The target is late blight resistance protein homolog R1A-3 from Coffea arabica, possibly a single domain of it. Its site is a strand available for backbone pairing, flanked by hydrophobic and basic side chains.

Target sequence: MEGQRWELMEGGFPKLRVLTLTYFKVVEWTETDPDSDDYFLCLQQLNLDSTRILKMMPSCLGRISTLETIEIDHCGDRVKSLVREIEEAQKNYGNVNLEIIID

Starting minibinder, 76 residues: NPEPPLTPEEEREFERLVREQNEAYERRDPSWQIYNERLARLISKHPSLFQRQLALAAEFAREHSKYLHIASLFPQ

Backbone model:
Amino acid sequence: MEGQRWELMEGGFPKLRVLTLTYFKVVEWTETDPDSDDYFLCLQQLNLDSTRILKMMPSCLGRISTLETIEIDHCGDRVKSLVREIEEAQKNYGNVNLEIIID
Amino acid sequence: NPEPPLTPEEEREFERLVREQNEAYERRDPSWQIYNERLARLISKHPSLFQRQLALAAEFAREHSKYLHIASLFPQ
Repeated sequence: MEGQRWELMEGGFPKLRVLTLTYFKVVEWTETDPDSDDYFLCLQQLNLDSTRILKMMPSCLGRISTLETIEIDHCGDRVKSLVREIEEAQKNYGNVNLEIIID
Repeated sequence: NPEPPLTPEEEREFERLVREQNEAYERRDPSWQIYNERLARLISKHPSLFQRQLALAAEFAREHSKYLHIASLFPQ
């Protein structure tokens, strides 16, 4: 049992402010409807720790206006690239204050 | 089919461990690591439990929590 999928479902996480994924064994993290914004209504911080096999993140992360910080610890270059894509999408969406912390 | 079926005891333990780990993490209680280690061992024997862990964590976060932590302490 090596790689898994996580597909965000309708209803999402309406109250969630901080999400931390540690040794997360998912390769594809996606959403059921890429055009929906109902997955993270209040999310402020995403922390990825030792999450090295992730190759895909949900596009909705680029459109979360409440997102203030993404912190990456020990995740490797591919995850760094995914997070930089999210940062660019957030800037194009109008959120220029997102902080990326890479350790 | 290499995955053995869960006993009723293992079913209850799985659900308890998911809840306990999330609640401990939310409190900043380091005991979440102990619950996670036990959870990881159970998932190792029953890989289908990983998707159930994700579903239960989502349910917990919708009802209770501004904070969610999904962890496995044992690297691949």

All structures here, and all gains, losses and unchanged outcomes, are computed rather than measured. The binder's strand pairs with target Val18, Thr20 and Thr22, while its third helix covers target Trp6 and Phe13. Each candidate is made from and compared with the current lead, initially the starting design. Residues belong to the binder unless labelled as the target's.

Arginine in place of Gln51, with aspartate in place of both Ala58 and Lys66, weakens predicted binding. No reliable complex emerges, but losing glutamine's hydrogen bonds to target Gln4 and Arg5, or putting charge against target Phe13, may be responsible.

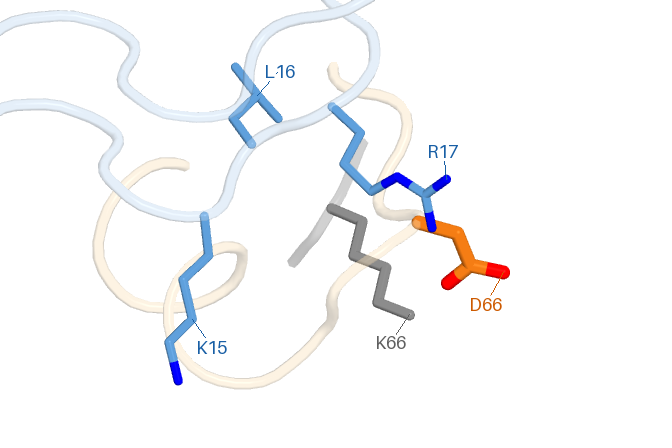
Aspartate in place of Lys66 near target Arg17, with old side chains gray, new ones orange and target residues blue. Throughout, dashed lines are the polar contacts of just the one model drawn; some don't hold up in repeat predictions, and the text doesn't count them.

Tyrosine in place of Ser72 and aspartate in place of Phe74 leave predicted binding about the same. Tyr72 keeps the backbone bond to target Thr22 and touches target Lys25, with which Asp74 forms a salt bridge. These additions bring no evident benefit.

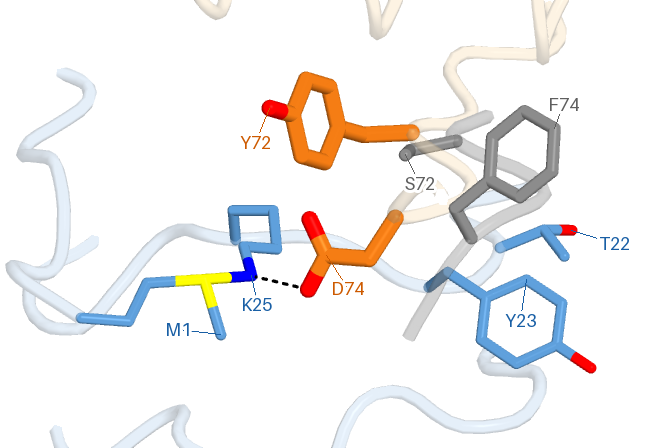
Tyrosine and aspartate in place of Ser72 and Phe74, near target Thr22 and Lys25.

Glutamate in place of Gln33 and proline in place of Ala71 are predicted to be damaging. Gln33 has no stable target contact, whereas Ala71 rests on target Thr22. The new arrangement is uncertain, but proline plausibly distorts the pairing strand.

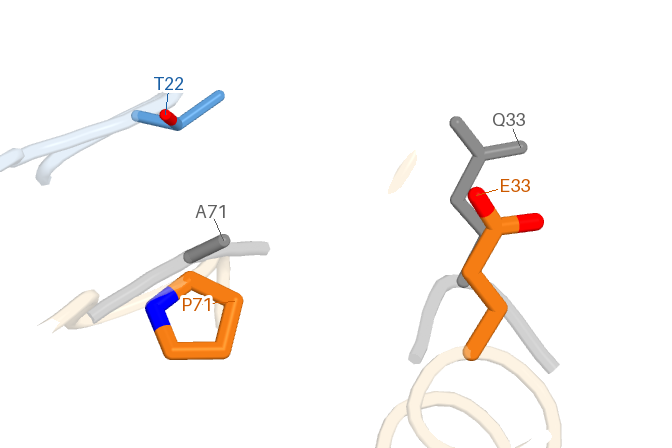
Glutamate and proline in place of Gln33 and Ala71, with target Thr22.

Tyrosine in place of Phe50, methionine in place of Arg62 and arginine in place of Lys66 have a roughly neutral predicted effect. Tyr50 gains a hydrogen bond to the target Lys25 backbone, but Tyr25 loses its bond to target Thr20. Arg66 still holds positive charge beside target Arg17.

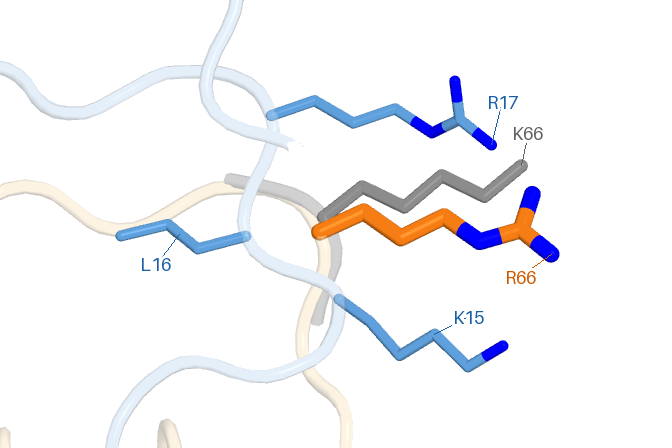
Arginine in place of Lys66, near target Arg17.

With valine in place of Asn22, tyrosine in place of Phe50 and serine in place of Ala58, predicted binding is much stronger, and this candidate becomes the current lead. Tyr50 bonds to the backbone of target Lys25, and Ser65 to that of target Leu16. Ser58 still meets target Phe13, and Val22 has no lasting contact. The preceding candidate gains the same bonds without benefit, so they alone cannot explain the improvement.

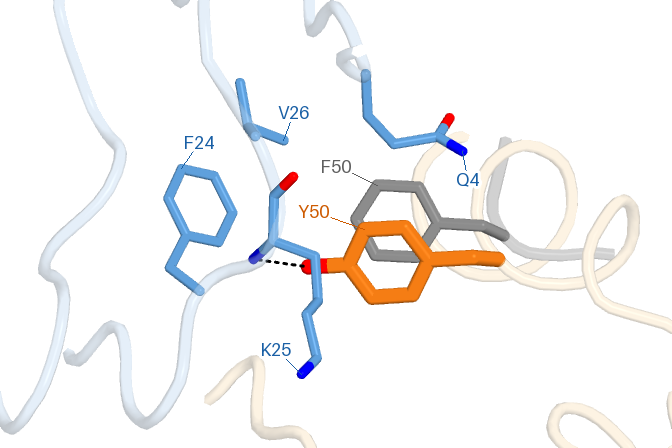
Tyrosine in place of Phe50, near target Gln4 and Lys25.

Isoleucine in place of Gln21, aspartate in place of Glu26 and glutamate in place of Lys66 are predicted to be advantageous, and all are carried forward. Only position 66 steadily contacts the target. Glutamate preserves its backbone bonds and turns a like-charge pairing with target Arg17 into a salt bridge, the likeliest source of the gain.

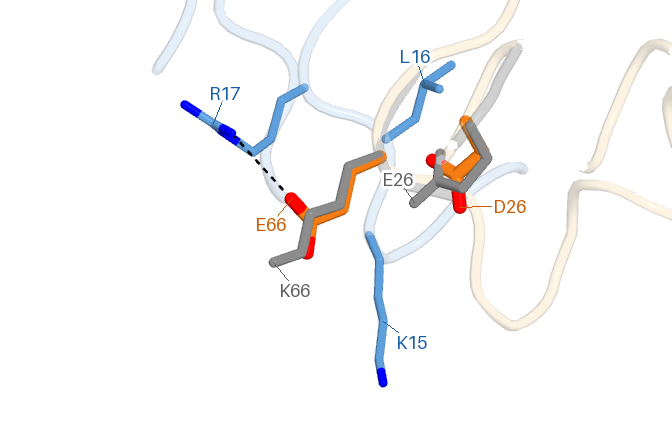
Aspartate and glutamate in place of Glu26 and Lys66, with target Arg17.

Phenylalanine in place of both Tyr25 and Tyr67, with valine in place of Leu68, gives a far poorer predicted binder. Leu68 nestles among target Phe13, Leu16 and Leu19, and the shorter valine no longer reaches the phenylalanine. Phe67 also loses tyrosine's hydrogen bond to target Arg17. Either loss could contribute.

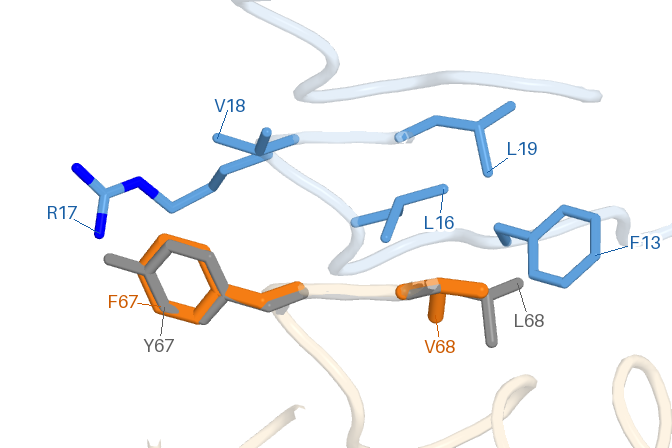
Phenylalanine and valine in place of Tyr67 and Leu68, near target Phe13 and Arg17.

For aspartate in place of Tyr50, phenylalanine in place of Leu54 and alanine in place of Ser65, the predicted effect is negative. Asp50 forms a salt bridge with target Lys25, and Phe54 adds contacts with target Phe24 and Val26. These apparently fail to offset the loss of tyrosine's contacts, Gln51's bond to target Arg5 and Leu68's contact with target Leu16.

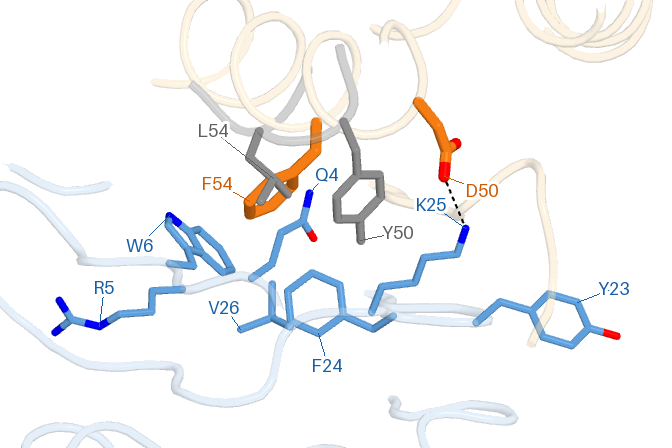
Aspartate and phenylalanine in place of Tyr50 and Leu54, near target Trp6 and Lys25.

Phenylalanine in place of Ala61, glutamine in place of His64 and isoleucine in place of Leu68 make predicted binding much weaker, with no dependable placement of the binder. Ala61 and Leu68 both lie against target Phe13, where extra bulk or altered branching may fit badly.

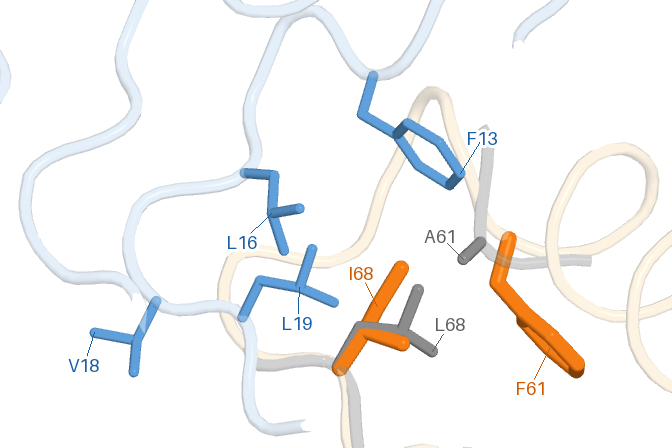
Phenylalanine and isoleucine in place of Ala61 and Leu68, near target Phe13.

A candidate with leucine in place of Arg62, lysine in place of Tyr67 and phenylalanine in place of Leu68 is expected to be a far weaker binder. Its contacts are uncertain. Arginine's bond to target Gly12 is presumably lost, lysine could repel target Arg17, and phenylalanine may overfill leucine's niche.

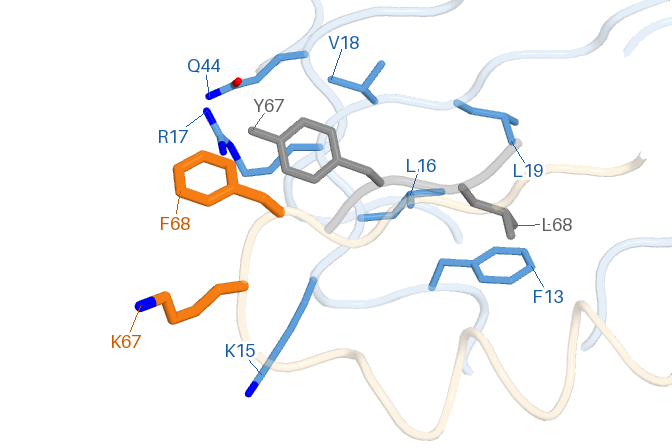
Lysine and phenylalanine in place of Tyr67 and Leu68, overlaid on the lead's pose near target Phe13 and Arg17.

Glutamate in place of Tyr67 and lysine in place of Ala71 are predicted to be tolerated, without improvement. Lys71 leans on target Thr22, and Glu67 forms a salt bridge with target Arg17. Glu66 loses its packing against that arginine, perhaps cancelling any gain.

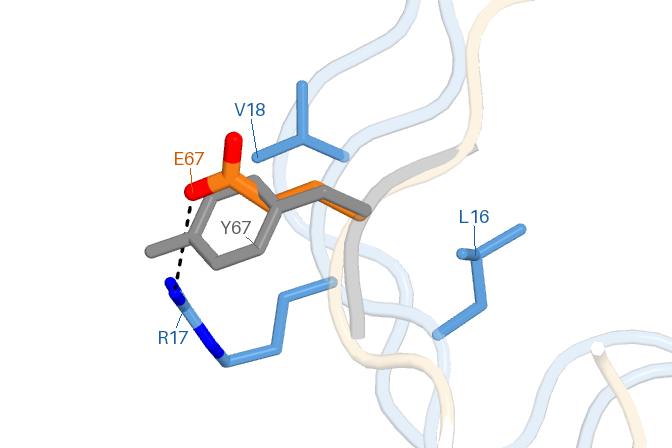
Glutamate in place of Tyr67, near target Arg17 and Val18.

Serine in place of Ala40 and threonine in place of His69 yield a better predicted binder, which becomes the current lead. Ser40 makes no stable target contact. Thr69 exchanges histidine's contacts with target Thr20 and Thr22 for a hydrogen bond to the target Thr20 backbone. Tyr25 regains its bond to that residue, and Gln76 reaches target Ile53. Threonine's preference for strands may help, although neither mutation is tested alone.

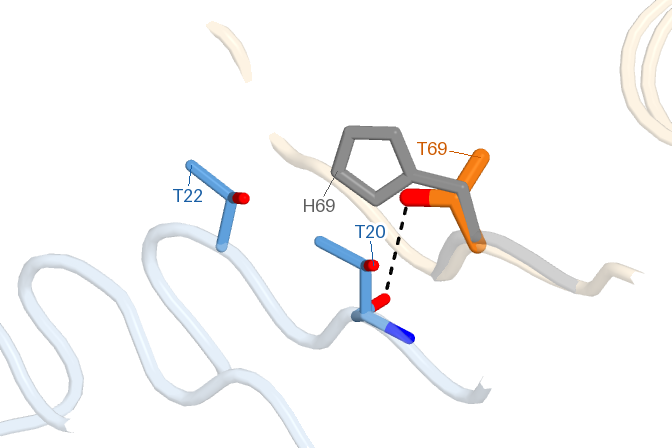
Threonine in place of His69, near target Thr20 and Thr22.

Phenylalanine in place of Leu54 and serine in place of Leu68 are predicted to be severely damaging, and no convincing complex is obtained. Small, polar serine probably leaves the hydrophobic niche unfilled, while the larger residue at 54 may disturb packing against target Trp6.

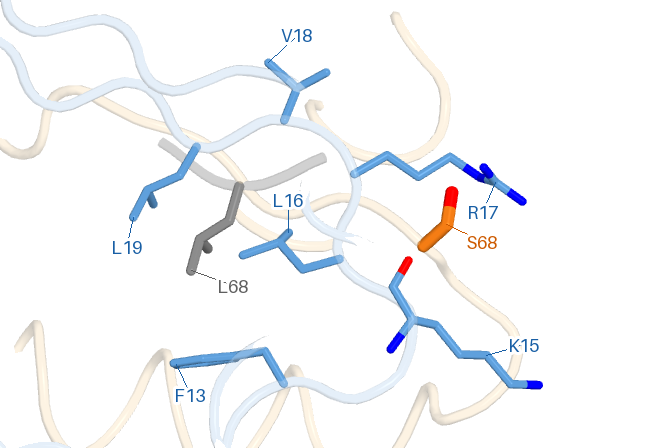
Serine in place of Leu68, overlaid on the lead's pose near target Phe13, Leu16 and Leu19.

With lysine in place of Arg19, phenylalanine in place of Tyr50 and methionine in place of Ala71, predicted binding is essentially unchanged. Lys19 has no steady partner, and Met71 rests on target Thr22. Phe50 gives up the bond to target Lys25 but adds contacts with target Phe24 and Val26, suggesting that the ring matters more than its hydroxyl.

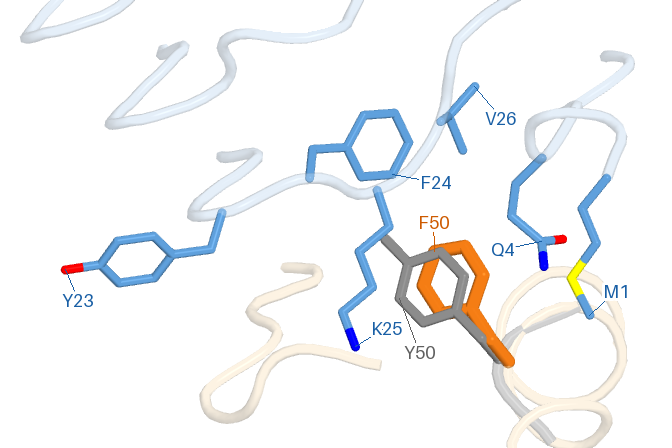
Phenylalanine in place of Tyr50, near target Phe24, Lys25 and Val26.

Phenylalanine in place of Tyr50, leucine in place of Gln51 and arginine in place of Ser65 have a strongly negative predicted effect, leaving the binding geometry unresolved. Because Phe50 is accommodated in the preceding candidate, suspicion falls on the other mutations. Leucine cannot reproduce glutamine's side-chain hydrogen bonds, and arginine adds positive charge near target Lys15 and Arg17.

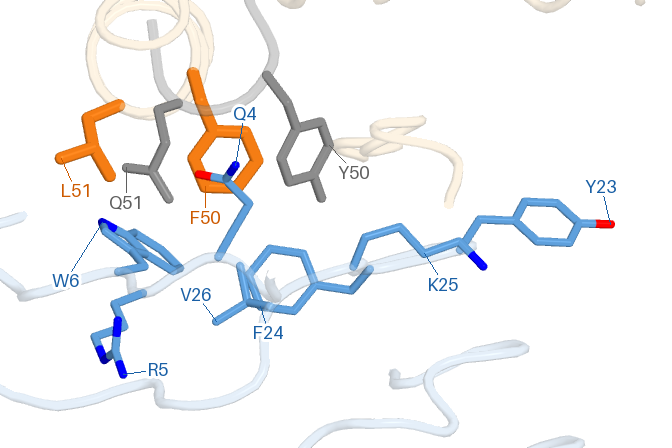
Phenylalanine and leucine in place of Tyr50 and Gln51, near target Gln4, Arg5 and Lys25.

Arginine in place of Tyr50, leucine in place of Glu63 and glutamate in place of Leu68 produce a much poorer predicted binder. Its contacts cannot be trusted, but glutamate would bury a charge among hydrophobic residues, and arginine would face target Lys25. Glu63 only grazes target Lys15 in the current lead.

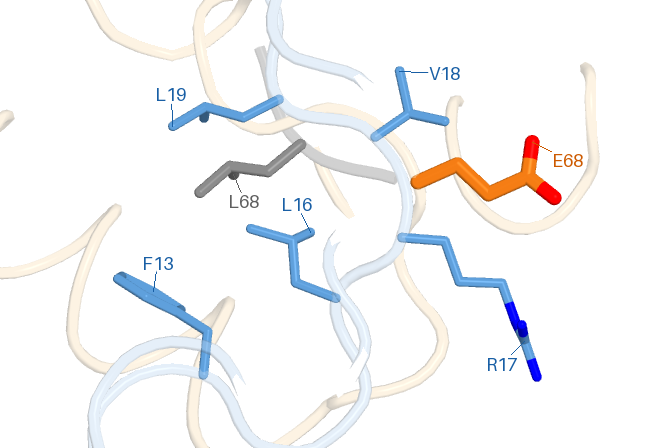
Glutamate in place of Leu68, overlaid on the lead's pose near target Phe13, Leu16 and Leu19.

With leucine in place of Val22 and lysine in place of Glu66, predicted binding is far weaker. Position 22 still lacks a stable contact. Lys66 retains the backbone bonds but replaces the salt bridge to target Arg17 with like charges, supporting the inference that an acid is preferred here.

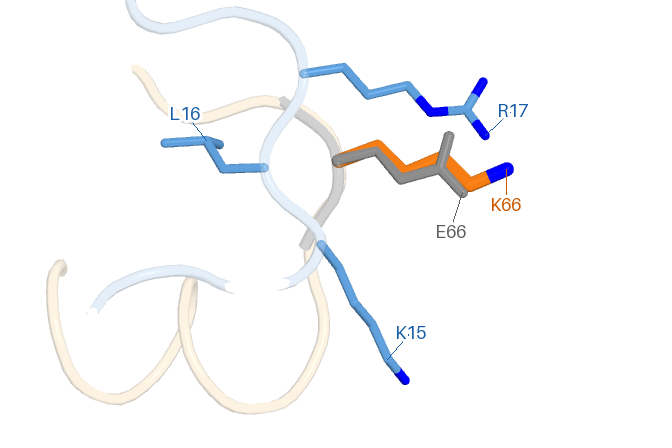
Lysine in place of Glu66, near target Arg17.

Valine in place of Tyr50 and histidine in place of Tyr67 are predicted to be highly damaging. The binder cannot be placed reliably. Valine is probably too short to span target Gln4 and Lys25 as the ring does, and histidine may cover target Val18 less well.

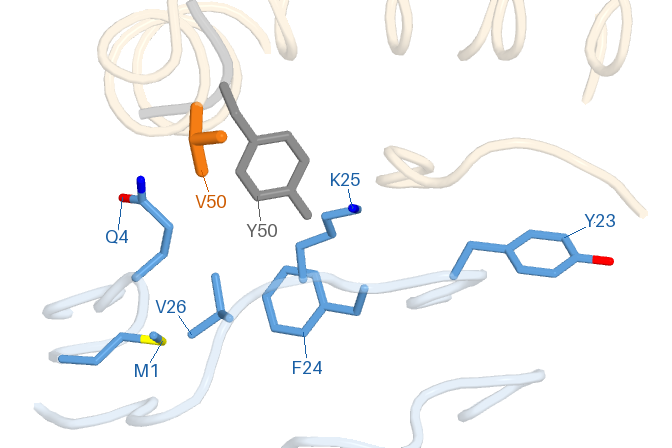
Valine in place of Tyr50, near target Gln4 and Lys25.

A candidate with leucine in place of Ala61, glutamine in place of Arg62 and asparagine in place of Ala71 is expected to be a much weaker binder. Its interface is undefined. Arg62 and Ala71 only brush the target in the current lead, so crowding of target Phe13 by Leu61 is a plausible cause.

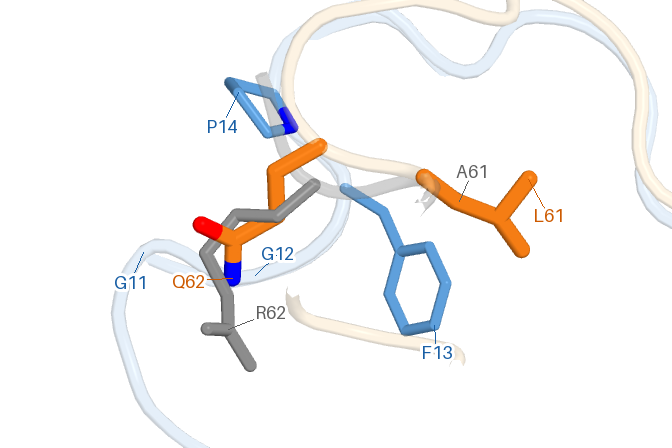
Leucine and glutamine in place of Ala61 and Arg62, near target Gly12 and Phe13.

The best design overall carries Ile21, Val22, Asp26, Ser40, Tyr50, Ser58, Glu66 and Thr69. It is a far better predicted binder than the starting design, and its interface is modelled with confidence.

Final sequence: NPEPPLTPEEEREFERLVREIVEAYDRRDPSWQIYNERLSRLISKHPSLYQRQLALASEFAREHSEYLTIASLFPQ

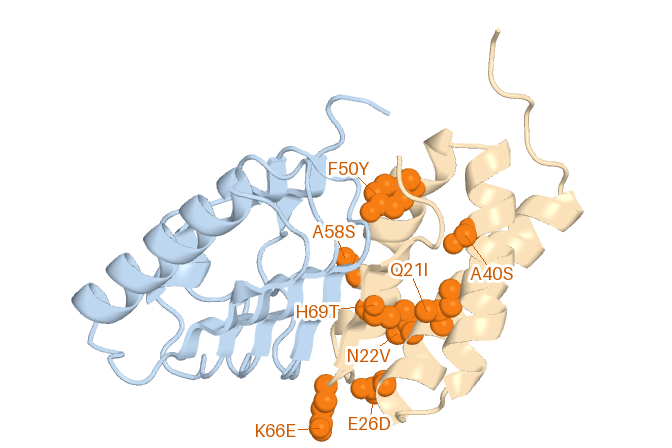
The final complex, with the target pale blue, the binder pale orange and side chains that differ from the start as orange spheres.

The predictions favor a binder whose backbone pairs with the target from its Leu16 to its Thr22. Because the mutations come in groups, preferences at individual positions remain inferences. Along this stretch, they point to glutamate at 66 opposite target Arg17, threonine at 69, and leucine at 68 among target Phe13, Leu16 and Leu19. Ile70, never varied, contacts target Leu21 and Phe24.

On the helix, the predictions favor an aromatic ring at 50, hydrogen-bonding glutamine at 51, leucine at 54 against target Trp6, and small, uncharged residues at 58 and 61 against target Phe13. They argue against positive charge near target Arg17, proline in the strand, bulk at 61, and replacing Leu68 with a smaller, larger, differently branched or polar side chain.